# Designing a minibinder against a betaproteobacterial antitoxin

Let's begin with a glutamate, a negative charge set among the leucines of a target helix. It belongs to an antitoxin from Betaproteobacteria, possibly a single domain of it. The structures and binding effects we'll see are computed, not measured, and may be mistaken.

Here is the target: MKFSTDELMPFFEVRTGLSKHLDDVQAGEEIVITRHGKPVGALVSAEQLYRYRELERLITELTALLNATTTAVKPDNAQKSLLALTSEADTLLTKTRGSKP

And here is our starting minibinder: MSRRERRRRLIEEVEYAAEEAEKILKEKKKEGGGRLRYMAKLLELIIEEVESDELAERLSKVFIRFLRIFVSL

In silico complex, binder last:
Amino acid sequence: MKFSTDELMPFFEVRTGLSKHLDDVQAGEEIVITRHGKPVGALVSAEQLYRYRELERLITELTALLNATTTAVKPDNAQKSLLALTSEADTLLTKTRGSKP
Amino acid sequence: MSRRERRRRLIEEVEYAAEEAEKILKEKKKEGGGRLRYMAKLLELIIEEVESDELAERLSKVFIRFLRIFVSL
Repeated sequence: MKFSTDELMPFFEVRTGLSKHLDDVQAGEEIVITRHGKPVGALVSAEQLYRYRELERLITELTALLNATTTAVKPDNAQKSLLALTSEADTLLTKTRGSKP
Repeated sequence: MSRRERRRRLIEEVEYAAEEAEKILKEKKKEGGGRLRYMAKLLELIIEEVESDELAERLSKVFIRFLRIFVSL
């Protein structure tokens, strides 16, 4: 996930107006808190956090199913599609977590 | 229902879900609809070829749920 410059907010500004920022977050905004110009945390609604977690779970499950399917299909016909879809799923998972496999 | 008919229904469900997901992203002015449709096409080919009926069904169900959560972000 990339951070838009519009999402970045210095910690002092977050602290000063936290109630307002939480209202914005409930309305669908996401705020990336910076310290010394570096992203260190974020404000997201509890509902959005649950959606991020569910997305990760589903991508992980999809990847596991695709890996299990590798031994259950003919090599030529579906193997290219399996590899491509696994790559897409892994890209989305990496982008969501910011971590490597 | 025959195996072929079951697979066709799963493929139709995946395609429909991907079309809906793309529509939702477009309405929200978000990118990624083309990627989701590409992923759906790949999965449809896999569903057609996979030996296990259980795997075909689980793949389609998990992917459809993924689409629904993804577009809700």

That glutamate is the target's Glu88, which forms a salt bridge with binder Arg35. The binder's second helix runs along target Ser81 and Leu85, and its third along Leu55, Leu62 and Leu65. Each trial makes swaps in the best binder so far, which we'll call the baseline.

## L42Y and E49Q

Together, L42Y and E49Q match the baseline in silico, so neither is kept. Both sit in the second helix. Position 42 trades target Ser81, Ala84 and Leu85 for Asn77, while position 49 leaves Ala78 and only brushes Ala72 and Val73. Binder Tyr38 and Ile46 lose packing, but Arg65 gains a hydrogen bond to target Tyr50. Perhaps these changes cancel.

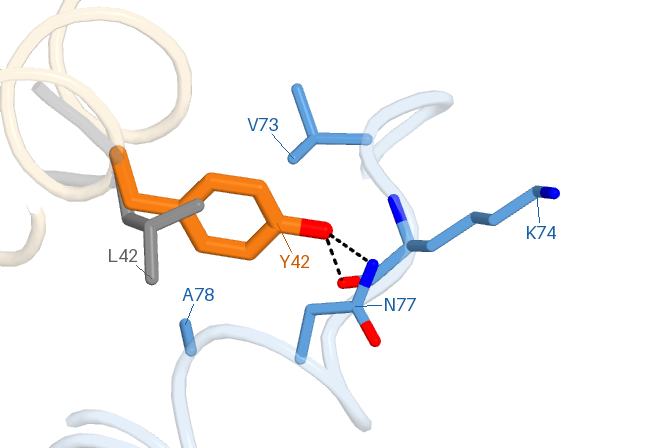
L42Y near target Asn77 and Ala78, with the old binder laid onto the new pose, the old side chain gray, the new orange and the target blue. These views use one predicted model apiece and draw its polar contacts as dashes; a bond that most other predictions lack is treated as absent in the text.

## V50T

With V50T, performance in silico is essentially unchanged, and the baseline stays. This loop valine rests against target Val73; threonine, similar in shape but polar, just grazes Thr69. The valine's contact seems dispensable.

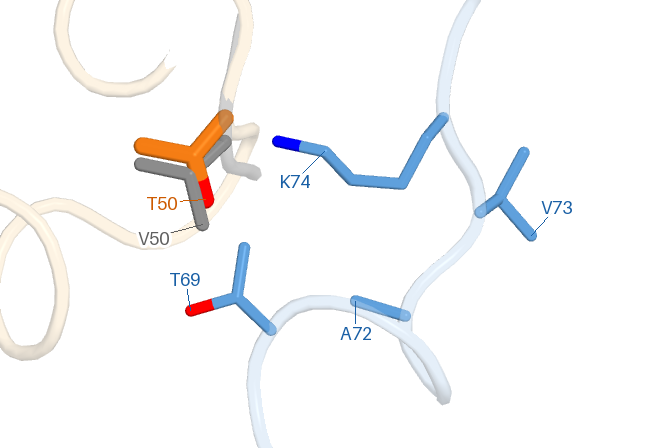
V50T beside target Thr69, Ala72 and Val73.

## L73Q

L73Q underperforms in silico and is dropped. The binder's terminal leucine lies against target Arg51 and Tyr52, whereas glutamine only skims Gln48, Tyr52 and Leu55. A new salt bridge from binder Arg58 to target Glu61 apparently cannot replace that nonpolar packing.

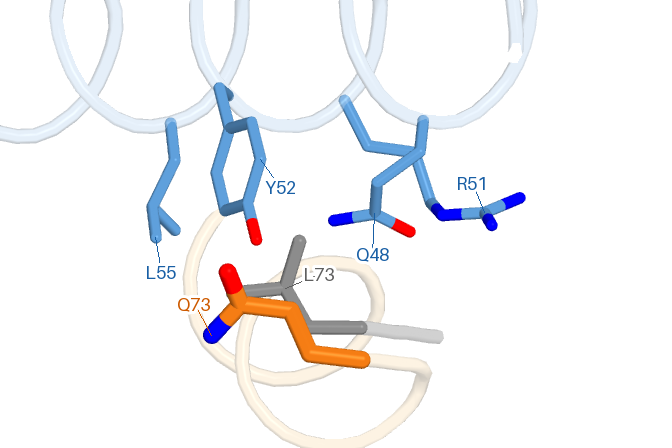
L73Q among target Gln48, Arg51, Tyr52 and Leu55.

## L59K

Next comes L59K, which underperforms badly in silico. Leu59, in the third helix, nestles against target Leu65 and Leu66; with lysine, no reliable bound arrangement emerges. Burying a charge among leucines is probably costly, and we keep Leu59.

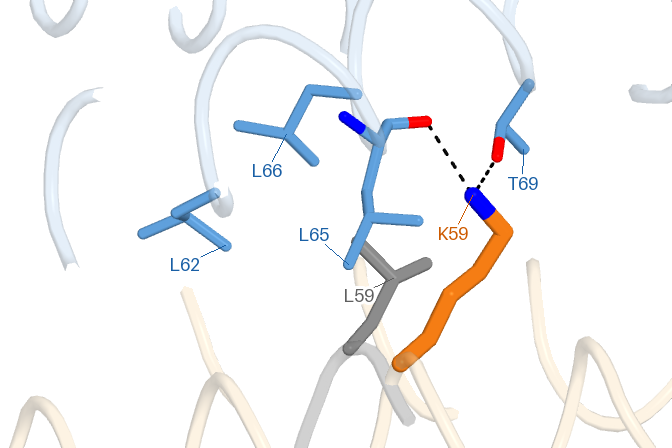
L59K with target Leu62, Leu65 and Leu66.

## Y38E and R65M

The pair Y38E and R65M underperforms in silico, and both are discarded. In the second helix, Tyr38 leans on target Glu88, while glutamate holds no lasting contact and may be repelled. In the third, methionine preserves packing on target Leu58 and removes a like charge near Arg57. That sounds helpful, but we cannot separate the two effects.

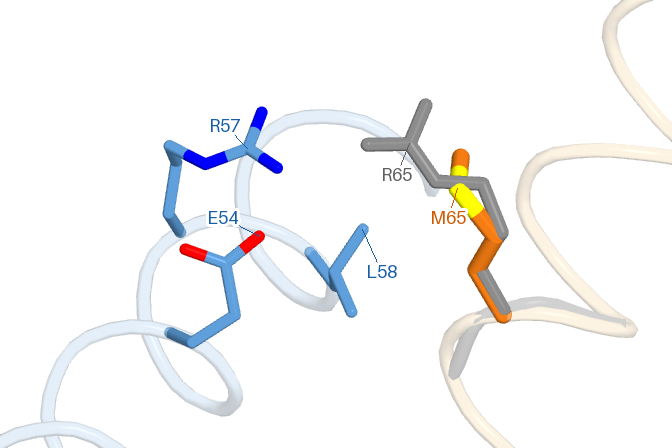
R65M near target Glu54, Arg57 and Leu58.

## E44M

E44M outperforms the baseline in silico and is carried forward. Yet neither side chain at this second-helix position touches the target steadily, so contacts don't explain the gain. Methionine might help the binder's own fold.

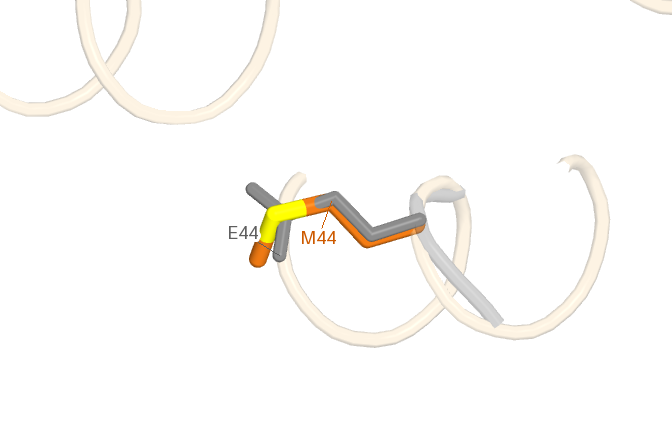
E44M, with no target residue close enough to be drawn.

## Y38R

Now take Y38R: it underperforms in silico. Arginine turns the tyrosine's packing against target Glu88 into a salt bridge, and binder Leu55 picks up target Thr69. Since binder Arg35 already pairs with Glu88, a second positive charge may offer less than the tyrosine does. Tyr38 stays.

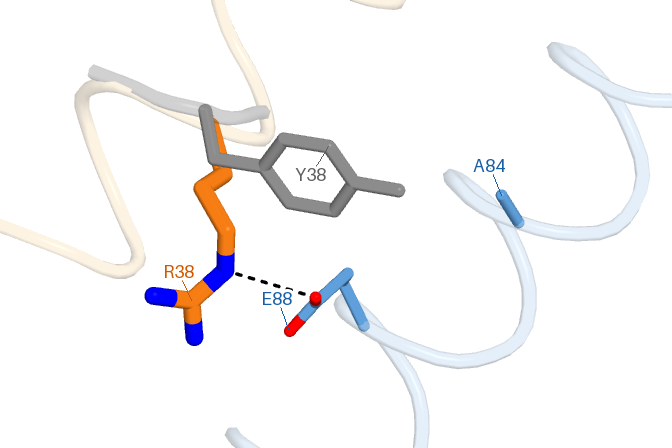
Y38R beside target Ala84 and Glu88.

## E51V and L59A

Combined, E51V and L59A underperform by a wide margin in silico and are set aside. In the loop, Glu51 makes a backbone-to-backbone hydrogen bond with target Ala72; valine loses it and merely grazes Thr69. Alanine at 59 scarcely reaches target Leu65 and Leu66, probably leaving a gap. The second helix also rearranges its contacts, with binder Leu43 and Ile46 leaving target Leu85. Either swap could be responsible.

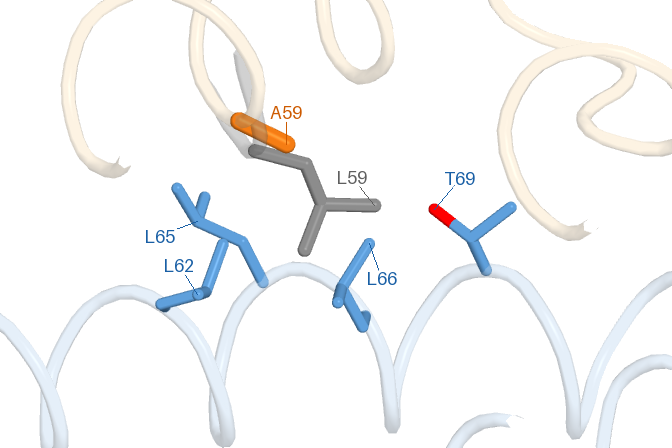
L59A facing target Leu62, Leu65 and Leu66.

## V50T and F70M

V50T with F70M outperforms in silico, and both join Met44 in the baseline. Threonine loosens the loop's packing on target Thr69 and Val73. Flexible methionine, in the third helix, touches target Leu55 as phenylalanine did. Elsewhere, binder Leu45 shifts from target Ser81 to Asn77 and Ala78, and binder Leu55 gains Ala68.

V50T alone was neutral, which hints at F70M, but that was before E44M, and the gain may need both swaps.

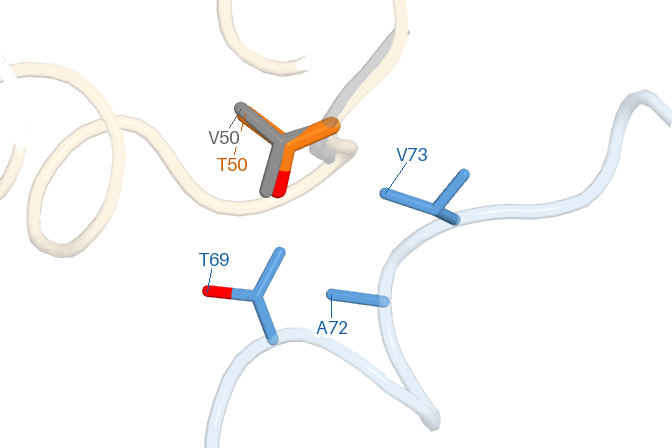
V50T near target Thr69, Ala72 and Val73.

## I69F

For I69F, the result is severe underperformance in silico, so isoleucine remains. From the third helix, it contacts target Glu54 and Leu55; phenylalanine keeps Glu54 but exchanges Leu55 for Leu58. Both side chains are hydrophobic, so shape is the likely problem.

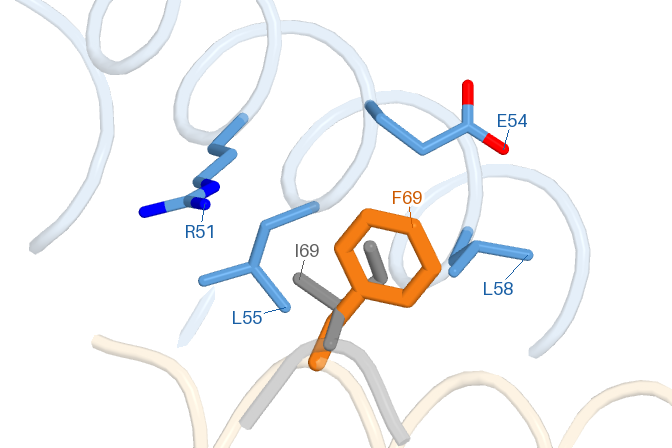
I69F among target Glu54, Leu55 and Leu58.

## L42M

L42M underperforms in silico and is not retained. Methionine keeps target Ser81 and Ala84 but loses Leu85. Binder Leu45 slips from Asn77 and Ala78 back to Ser81, and binder Glu49 loses Pro75. Leucine may seat this helix better, although the neutral pair containing L42Y suggests that context matters.

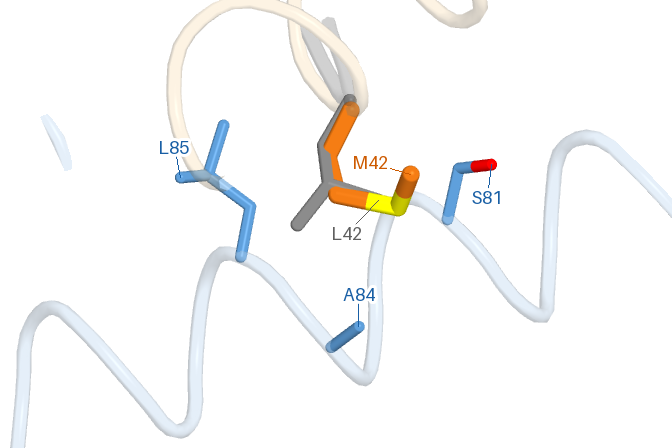
L42M against target Ser81, Ala84 and Leu85.

## L59D and L73D

In silico, L59D plus L73D underperforms heavily, leaving the baseline unchanged. The leucines cover target Leu65 and Leu66, and Arg51 and Tyr52, respectively; with two aspartates, no convincing complex is predicted. Both positions have already fared poorly with polar side chains, so both may contribute.

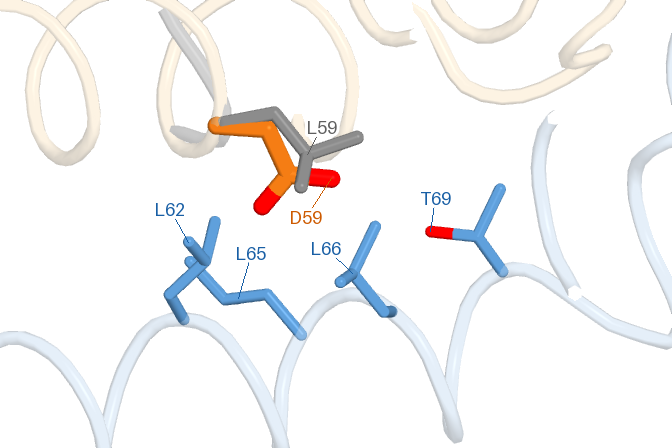
L59D near target Leu65 and Leu66, with the variant laid onto the earlier design's pose.

## E49A and M70Q

Pairing E49A with M70Q gives a design that underperforms in silico, and we keep neither. Glu49 lies along target Pro75 and Ala78, while short alanine makes only glancing contacts. Glutamine at 70 hardly meets target Leu55, which plausibly prefers a nonpolar partner. Binder Leu45 also loses Asn77 and Ala78. We can't apportion the cost.

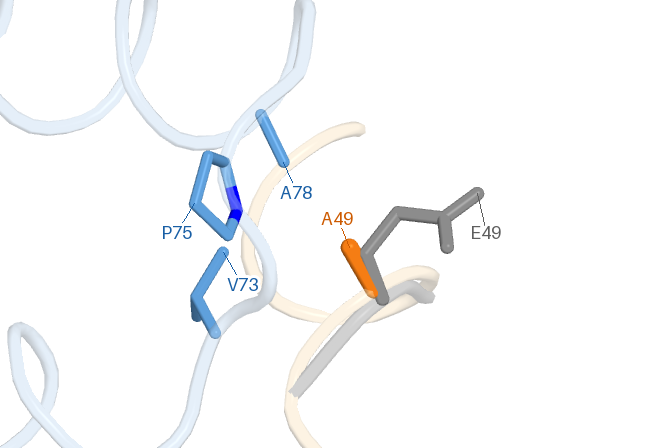
E49A beside target Val73, Pro75 and Ala78.

## E51F and V62Y

E51F and V62Y together underperform sharply in silico and are abandoned. Glu51 holds its backbone bond to target Ala72 and rests on Lys74, while Val62, in the third helix, fits against Glu61, Leu62 and Leu65. The variant has no dependable placement. Tyrosine may crowd the valine's niche, or phenylalanine may disturb the loop.

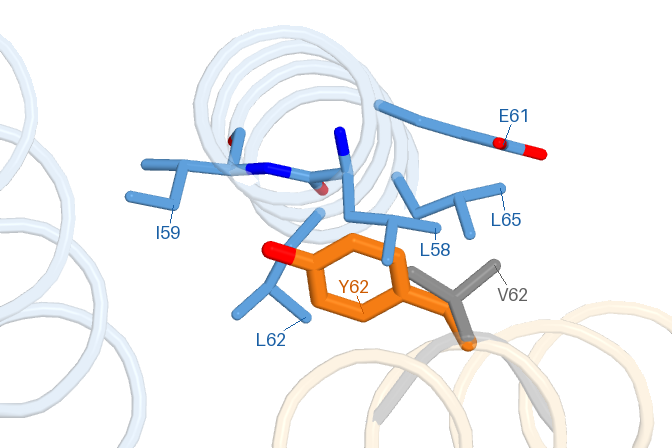
V62Y near target Glu61, Leu62 and Leu65, with the variant laid onto the earlier design's pose.

## Y38F

Y38F underperforms dramatically in silico, so tyrosine stays. Only a hydroxyl is removed, yet the ring now makes just faint contact with target Glu88. Given the glutamate and arginine results, this spot may want both a ring and a polar tip, though no hydrogen bond from Tyr38 is evident.

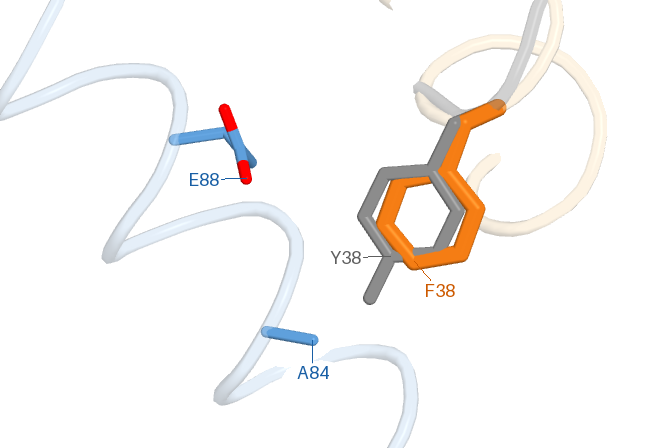
Y38F beside target Ala84 and Glu88.

## L55T

With L55T, the design underperforms markedly in silico, and leucine is retained. Early in the third helix, it covers target Ala68 and Thr69; threonine only brushes Thr69. Binder Glu51 also loses its backbone bond to target Ala72, suggesting that the leucine helps position the loop.

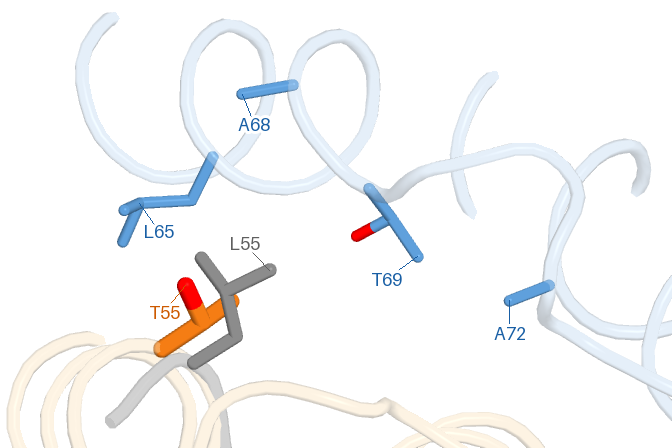
L55T near target Ala68, Thr69 and Ala72.

## The resulting design

The best design carries E44M, V50T and F70M. It far outperforms the start in silico, with a confidently predicted interface.

Its sequence is: MSRRERRRRLIEEVEYAAEEAEKILKEKKKEGGGRLRYMAKLLMLIIEETESDELAERLSKVFIRFLRIMVSL

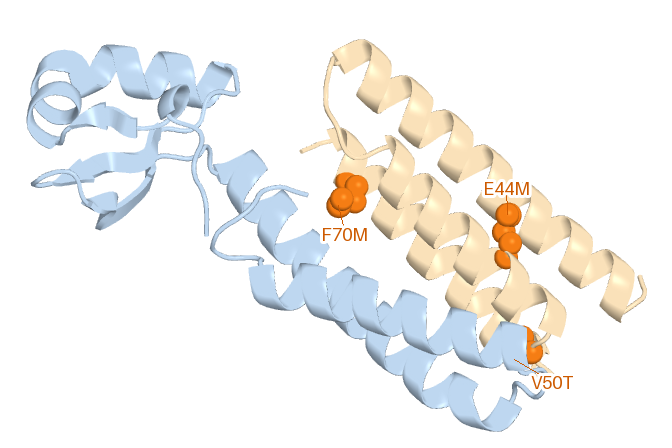
The final complex, with the target pale blue, the binder pale orange and the changed side chains as orange spheres.

## What this target wants

So what do the predictions favor? Chiefly, nonpolar side chains of fitting shape along the target's helices. On the binder, that means Leu59 against target Leu65 and Leu66, Leu55 over Ala68 and Thr69, Ile69 against Leu55, and Leu73 on Arg51 and Tyr52. Binder Met39, Leu42, Leu43 and Ile46 surround target Leu85, while Val62 and Phe66 extend the third helix's packing, though of these only Leu42 was changed alone.

At target Glu88, the predictions favor Tyr38 alongside the binder's Arg35 salt bridge. They also favor retaining Met44 and the Thr50–Met70 pair, and the loop's backbone bond to target Ala72 appears worth preserving.

They argue against charged or polar replacements for binder leucines 55, 59 and 73, and against an aromatic ring at 69 or, less certainly, 62. Here, an extra salt bridge is not predicted to repay the loss of well-fitted packing.